# Fitting a nanobody to the charged face of a DUF3795 protein

This site on a DUF3795 domain-containing protein from Eubacteriales sets acidic and basic helical side chains close together, beside loops carrying proline, glycine and tryptophan. A binder has to cover that surface while compensating for the water it strips from the charges. All structures and binding effects described here are computed predictions, not measurements.

Target sequence: MEPVMIAPCGMNCELCVSRQREKKKCPGCRGGDGHKPAGCVNCVIRNCARLPGSGFCYDCGQYCARIKSLDKRYRTSYGMSMLDNLEDLRTLGMEAFLRREEKRWTCPHCGAMLCVHRDKCPSCGVKWR

Starting nanobody: QVQLVESGGGLVRPGGSLRLSCAASGSSGGIYQAGWYRQAPGKQRELVARIRRYDITFYADSVKGRFTISRDNAKNAVYLQMNSLKPEDTAVYYCNADFRLDPDPDYWGQGTQVTVSS

Here is the predicted structure of the unmutated complex.
Amino acid sequence: MEPVMIAPCGMNCELCVSRQREKKKCPGCRGGDGHKPAGCVNCVIRNCARLPGSGFCYDCGQYCARIKSLDKRYRTSYGMSMLDNLEDLRTLGMEAFLRREEKRWTCPHCGAMLCVHRDKCPSCGVKWR
Amino acid sequence: QVQLVESGGGLVRPGGSLRLSCAASGSSGGIYQAGWYRQAPGKQRELVARIRRYDITFYADSVKGRFTISRDNAKNAVYLQMNSLKPEDTAVYYCNADFRLDPDPDYWGQGTQVTVSS
């Protein structure tokens, strides 16, 4: 997993369905707009003029309503927290955070990388969520 | 220093029940993910059940409907309720966990023996 694939909001874009698809893979939120979903091209968090020099929302002073709403949606729909990721990243640093992400997002049955947007492993089909 | 301590193993007759406990101490933050693995003599260690933050659970096919994993965040503990036990459930059961604010993703207990025999 690459540092550039961690979005300003704390999303791990390696786990995104648009990144994992066979063709026209999304380059991640920090990449160019080609092959990015329209919602990501126009994302108010990614495009925020107040985005701190670190490029992460954890340095903004406080979490705004936009990232709290995104976090709630992901917690309730996908079992993943943007705010947990941001705090963990800030506390552990990028290298340790990514090592932990690699282990956490491994299918418990077959060891393949999971997709946060799917309740079943993309490789073996076992339900992990 | 993080320590995981399992308890609740023992000898039980087929059809019986046991409840395993795994208590964590010395951790930074709460349990993010924890699981129970088992290893019978001459066999490879296998994942039995796993629980993740936001109550995402996974069970091996061999234990579905019989075993239930749960956690108590206030006690920093994980439990495995094992019902309708069979002789093939005989193994050493190991707790495994990772913690939200700890850089090491992989802590293991020393194991607790479960024996199912008439």

Numbering is sequential along each chain, not an antibody scheme. Both chains have an R100, so I specify which I mean.

Initially, the binder's R53, Y54 and R100 engage the target's acidic D84 and D88, while its Y32, R52, D98 and F99 surround target R104. Binder L47, R50 and F58 cover target P108. Each mutant is built on, and compared with, the best design so far.

## The basic patch and the CDR2 edge

The first mutant combines T57->I and P105->D, and predicted affinity decreases. Binder position 57 only grazes target W128 with either side chain. The proline rested against target R100 and K103, whereas the aspartate merely brushes K103 and forms no salt bridge, so lost packing may be the cost.

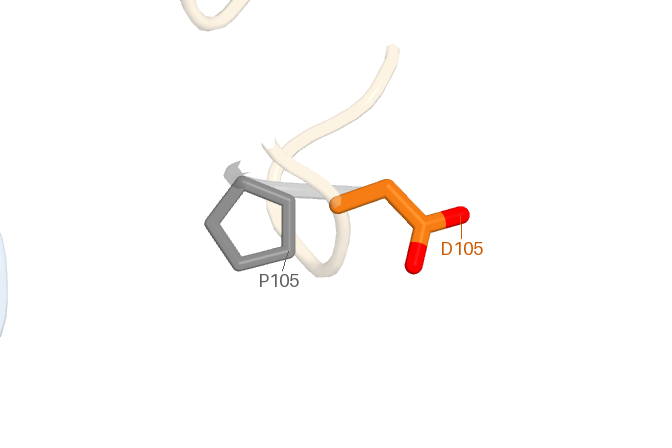
P105->D, with the old binder laid onto the new pose, old side chain gray and new orange; no target residue, otherwise blue, is close enough to draw. Only one of the repeated predictions is pictured each time, with dashes for its possible hydrogen bonds; some don't hold up in repeat predictions, and the text doesn't count them.

With Y32->F and D98->G, predicted affinity decreases. The phenylalanine keeps target R104 and adds target R100, but the glycine gives up the salt bridge to R104. Binder R53 gains target D88 while coming close to both of those arginines, and repulsion may contribute.

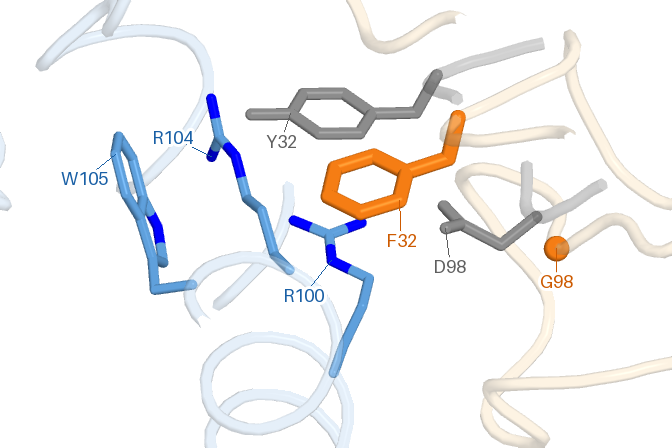
Y32->F and D98->G with target R100, R104 and W105.

R52->K with I56->F decreases predicted affinity sharply. The arginine had hydrogen-bonded to the backbone of target R104, and the isoleucine lay against target G79, W128 and R129. The mutant cannot be placed reliably, so there are no new contacts to explain the loss.

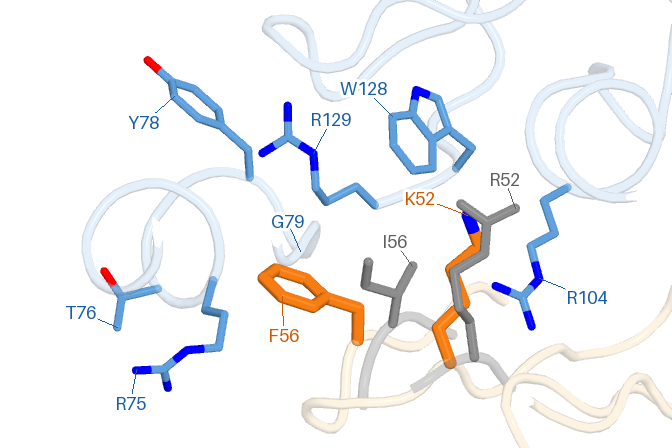
R52->K and I56->F with target G79, R104, W128 and R129.

## The acidic patch

Next come R50->V, Y54->N and F99->Y, and predicted affinity decreases greatly. The valine cannot reach target P108, and the backbone hydrogen bond from position 99 moves from target R104 to target R100. Y54 had covered target R75, G79 and S81 and hydrogen-bonded to D84; asparagine offers only a bond to the G79 backbone. Losing the ring plausibly matters, though three edits share the result.

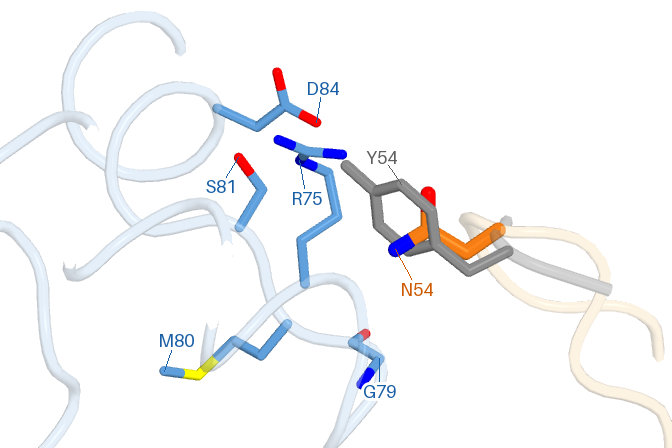
Y54->N with target R75, G79, S81 and D84.

The mutant carrying I56->L, R100->M and L101->I shows a large decrease in predicted affinity. Neutral methionine cannot keep binder R100's salt bridges to target D84 and D88, and binder R53 switches from D84 to D88. L56 makes only glancing contacts, and I101 leaves target D88 and T91. Both charge pairing and fit appear to suffer.

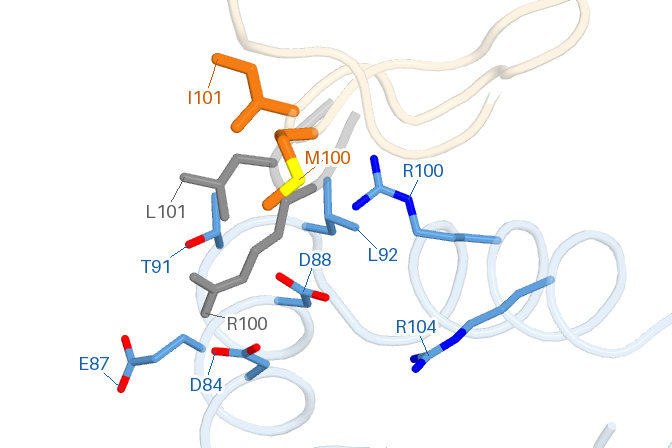
R100->M and L101->I with target D84, D88, T91 and L92.

## The proline loop and the neighboring helices

With Q33->M, I56->V and F58->Y, predicted affinity increases, and all three edits carry forward. Glutamine hardly reached target R104, but methionine settles against it, probably helped by the arginine's nonpolar stem. The smaller valine retains target W128 and R129, and the tyrosine stays on P108. Binder R52 also gains target W105, and binder P105 hydrogen-bonds through its backbone to target K103. No single edit can claim the gain.

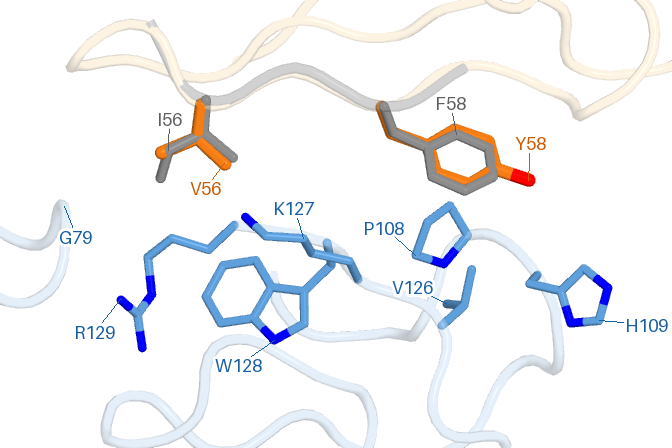
I56->V and F58->Y with target G79, P108, W128 and R129.

Y32->R and L101->I bring a steep decrease in predicted affinity, with no dependable pose. The tyrosine had lain against target R104 and the leucine against target D88 and T91. Placing an arginine beside another could be repulsive, but that is an inference from the old pose.

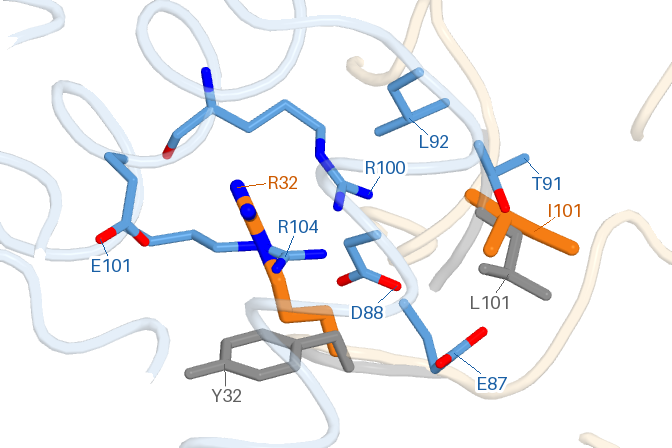
Y32->R and L101->I, laid onto the earlier design's pose, with target D88, T91, R100 and R104.

For Y32->F with R53->K, predicted affinity decreases. The ring still meets target R104, and lysine keeps the salt bridge to target D84, though not the arginine's packing there. Binder V56 also slips off target W128. These small changes explain the result only weakly.

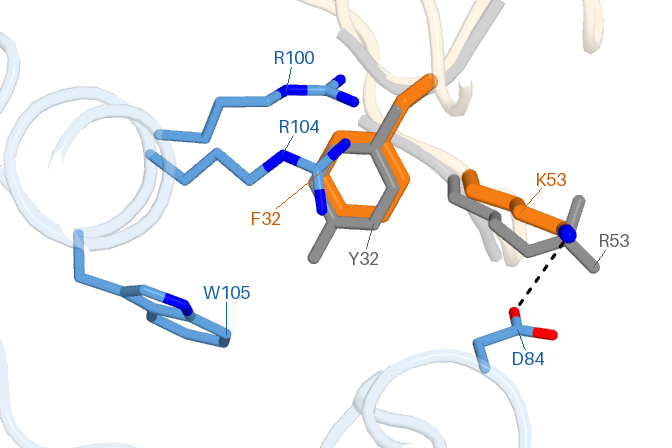
Y32->F and R53->K with target D84, R100 and R104.

Predicted affinity decreases substantially when Y58->F, F99->Q and R100->K are combined. The ring at 58 moves from target P108 to V126, K127 and W128, and Q99 keeps a backbone bond to target R104 but not to target R100. The lysine pairs with target D88 alone. Arginine's broad guanidinium group seems better suited to spanning D84 and D88.

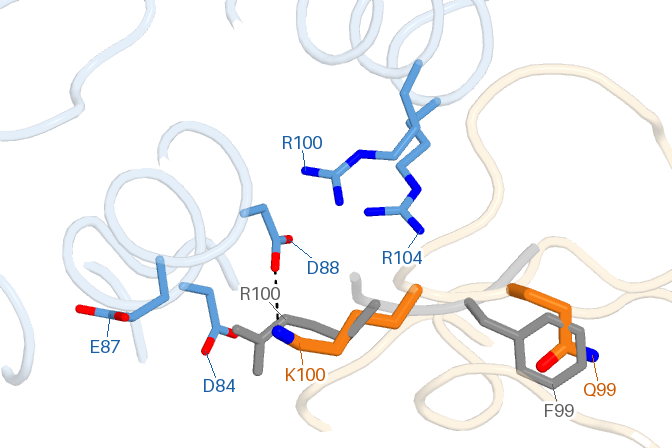
F99->Q and R100->K with target D84, D88, R100 and R104.

R53->Q, Y58->R and D102->R together decrease predicted affinity heavily, leaving the binding geometry uncertain. Previously, R53 paired with target D84, Y58 covered target P108, and D102 made a backbone bond to target R100. The edits remove a positive charge from the acidic patch and add others near basic residues, a likely mismatch.

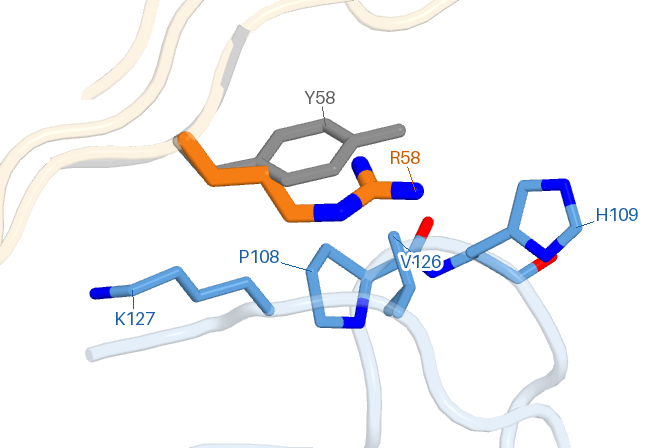
Y58->R, laid onto the earlier design's pose, with target P108, H109, V126 and K127.

## Around target K103 and R104

The pair R52->M and D98->N increases predicted affinity, and this mutant becomes the best design so far. M52 lies along target R104, replacing a bond to its backbone and contact with W105. N98 gives up the R104 salt bridge and rests against target R100. Binder Y32 adds target R100, and binder M33 and N96 engage target K103, although binder R50 leaves P108. Removing a positive charge from this basic patch may help, and the D98 salt bridge is dispensable in this combination.

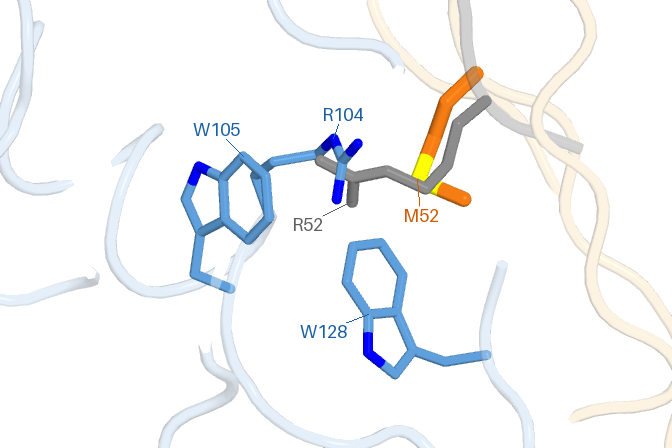
R52->M with target R104, W105 and W128.

With M52->Q, R53->T and Y54->K, predicted affinity decreases. Glutamine still lies against target R104, but neither T53 nor K54 holds a lasting contact. Losing their predecessors' bonds to target D84, along with the tyrosine's broad packing, is the likelier cause.

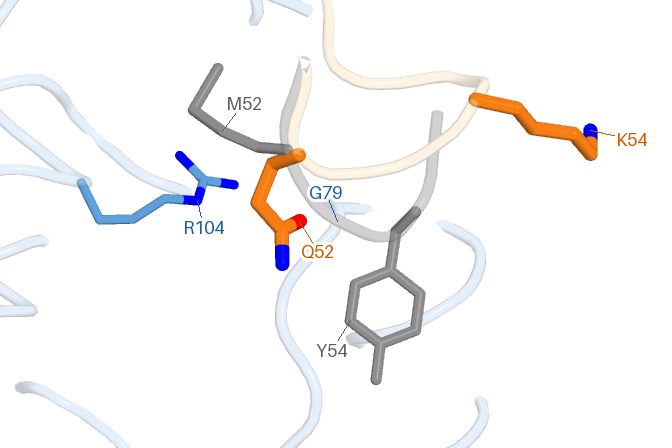
M52->Q and Y54->K, with the old binder laid onto the new pose, near target G79 and R104.

M33->W and M52->R produce a large decrease in predicted affinity, and no trustworthy complex emerges. Both methionines had fitted against target R104, with M33 also reaching K103. Arginine was accommodated at 52 earlier, so the bulky tryptophan, or the combination, is suspect.

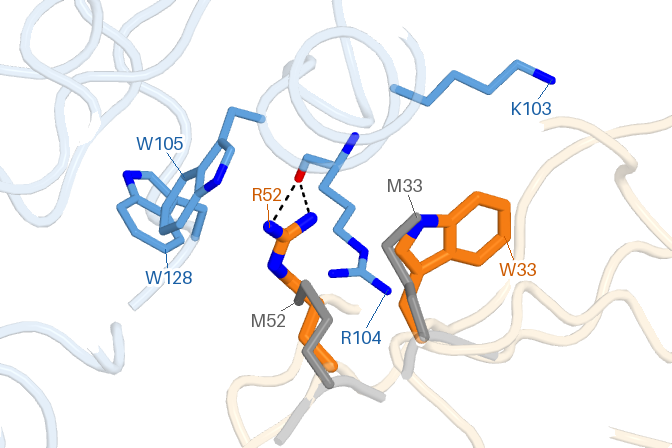
M33->W and M52->R with target K103, R104, W105 and W128.

## The loop surface and the CDR3 rim

The combination of V56->F, Y58->F and N98->D decreases predicted affinity markedly. F56 keeps target G79 and R129 but loses W128, while F58 stays on P108. The aspartate leaves target R100 for a salt bridge with K103, against which binder D106 no longer packs. New ion pairs, including binder R53 with target D88, apparently do not make up for the altered fit.

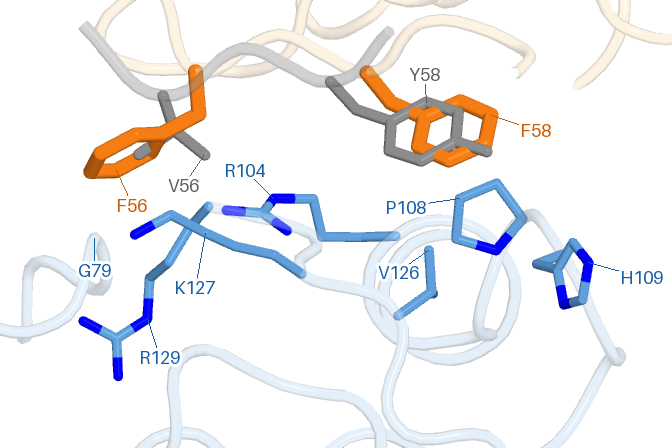
V56->F and Y58->F with target G79, P108 and R129.

For Y58->F with D106->G, the decrease in predicted affinity is large. The binder takes a different pose, with the ring at 58 against target R129 instead of P108. Glycine loses the aspartate's packing and salt bridge with target K103. Since phenylalanine has sat on P108 in other designs, losing that K103 anchor may be the more disruptive change.

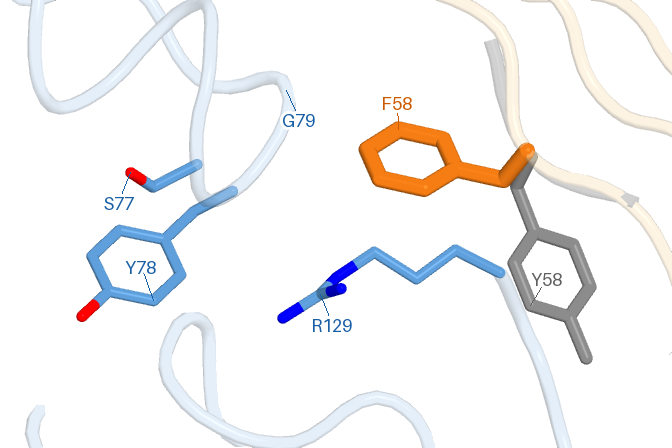
Y58->F, with the old binder laid onto the new pose, near target S77, Y78, G79 and R129.

F99->D and P103->R sharply decrease predicted affinity and give no credible placement. The phenylalanine only skimmed target R100, and the proline lay against target L92. Replacing the proline could both cost a nonpolar contact and loosen CDR3.

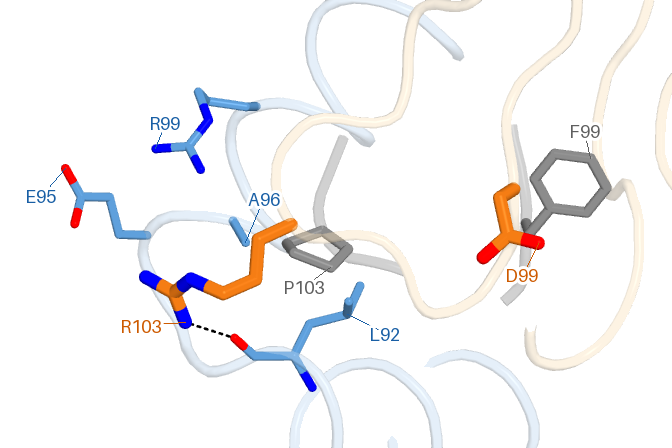
F99->D and P103->R with target L92, E95, A96 and R99.

With Y32->Q and L101->D, predicted affinity decreases steeply, and the pose is again unresolved. The tyrosine had covered target R100 and R104, and the leucine touched target T91. Glutamine lacks the flat ring, and aspartate would put a negative charge near target D88, so either could be responsible.

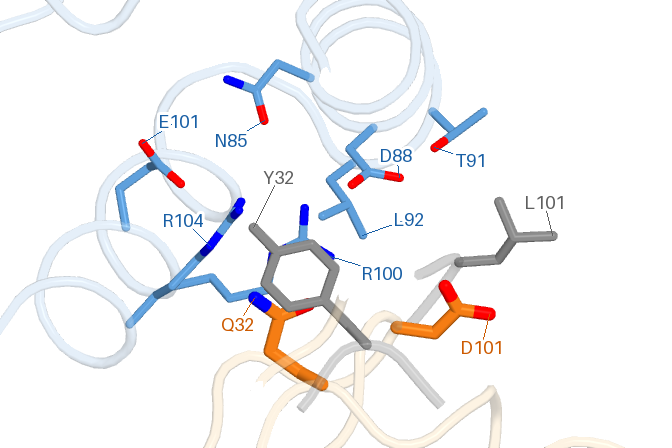
Y32->Q and L101->D with target D88, T91, R100 and R104.

## What this surface wants

The best design overall carries Q33->M, R52->M, I56->V, F58->Y and D98->N. Its predicted affinity is far higher than that of the start, and its interface is modelled with confidence.

Final nanobody: QVQLVESGGGLVRPGGSLRLSCAASGSSGGIYMAGWYRQAPGKQRELVARIMRYDVTYYADSVKGRFTISRDNAKNAVYLQMNSLKPEDTAVYYCNANFRLDPDPDYWGQGTQVTVSS

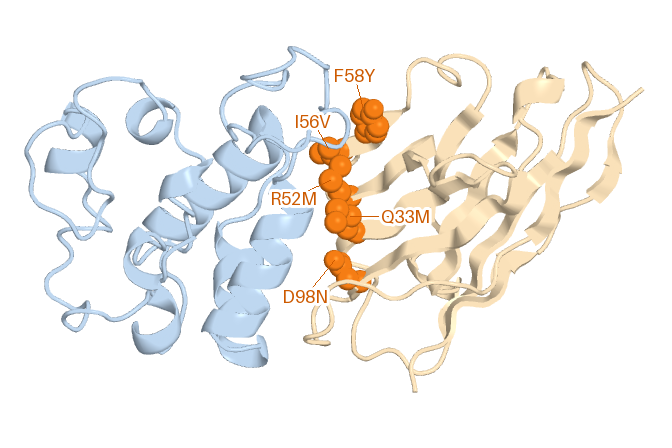
The final complex, with the target pale blue, the binder pale orange and side chains that differ from the start as orange spheres.

The predictions favor different treatment of the two charged patches, though every edit was tested in combination. Target D84 and D88 want direct partners: arginines at binder positions 53 and 100, with Y54 adding a hydrogen bond and a broad ring. Target R100, K103 and R104 suit mostly neutral cover from binder Y32, M33, M52 and N98, with N96 and D106 supplying polar bonds to K103.

Around these patches, the models favor a compact valine at binder 56 against target G79, W128 and R129, and Y58 with L47 over target P108. Binder L101 and P103 provide nonpolar contact with target T91 and L92.

The predictions argue against bulky rings at binder 33 or 56, extra positive charge facing the basic residues, charges in place of L101 or P103, and giving up R53, Y54, R100 or D106. Even conservative swaps, such as arginine to lysine or leucine to isoleucine, deserve caution here.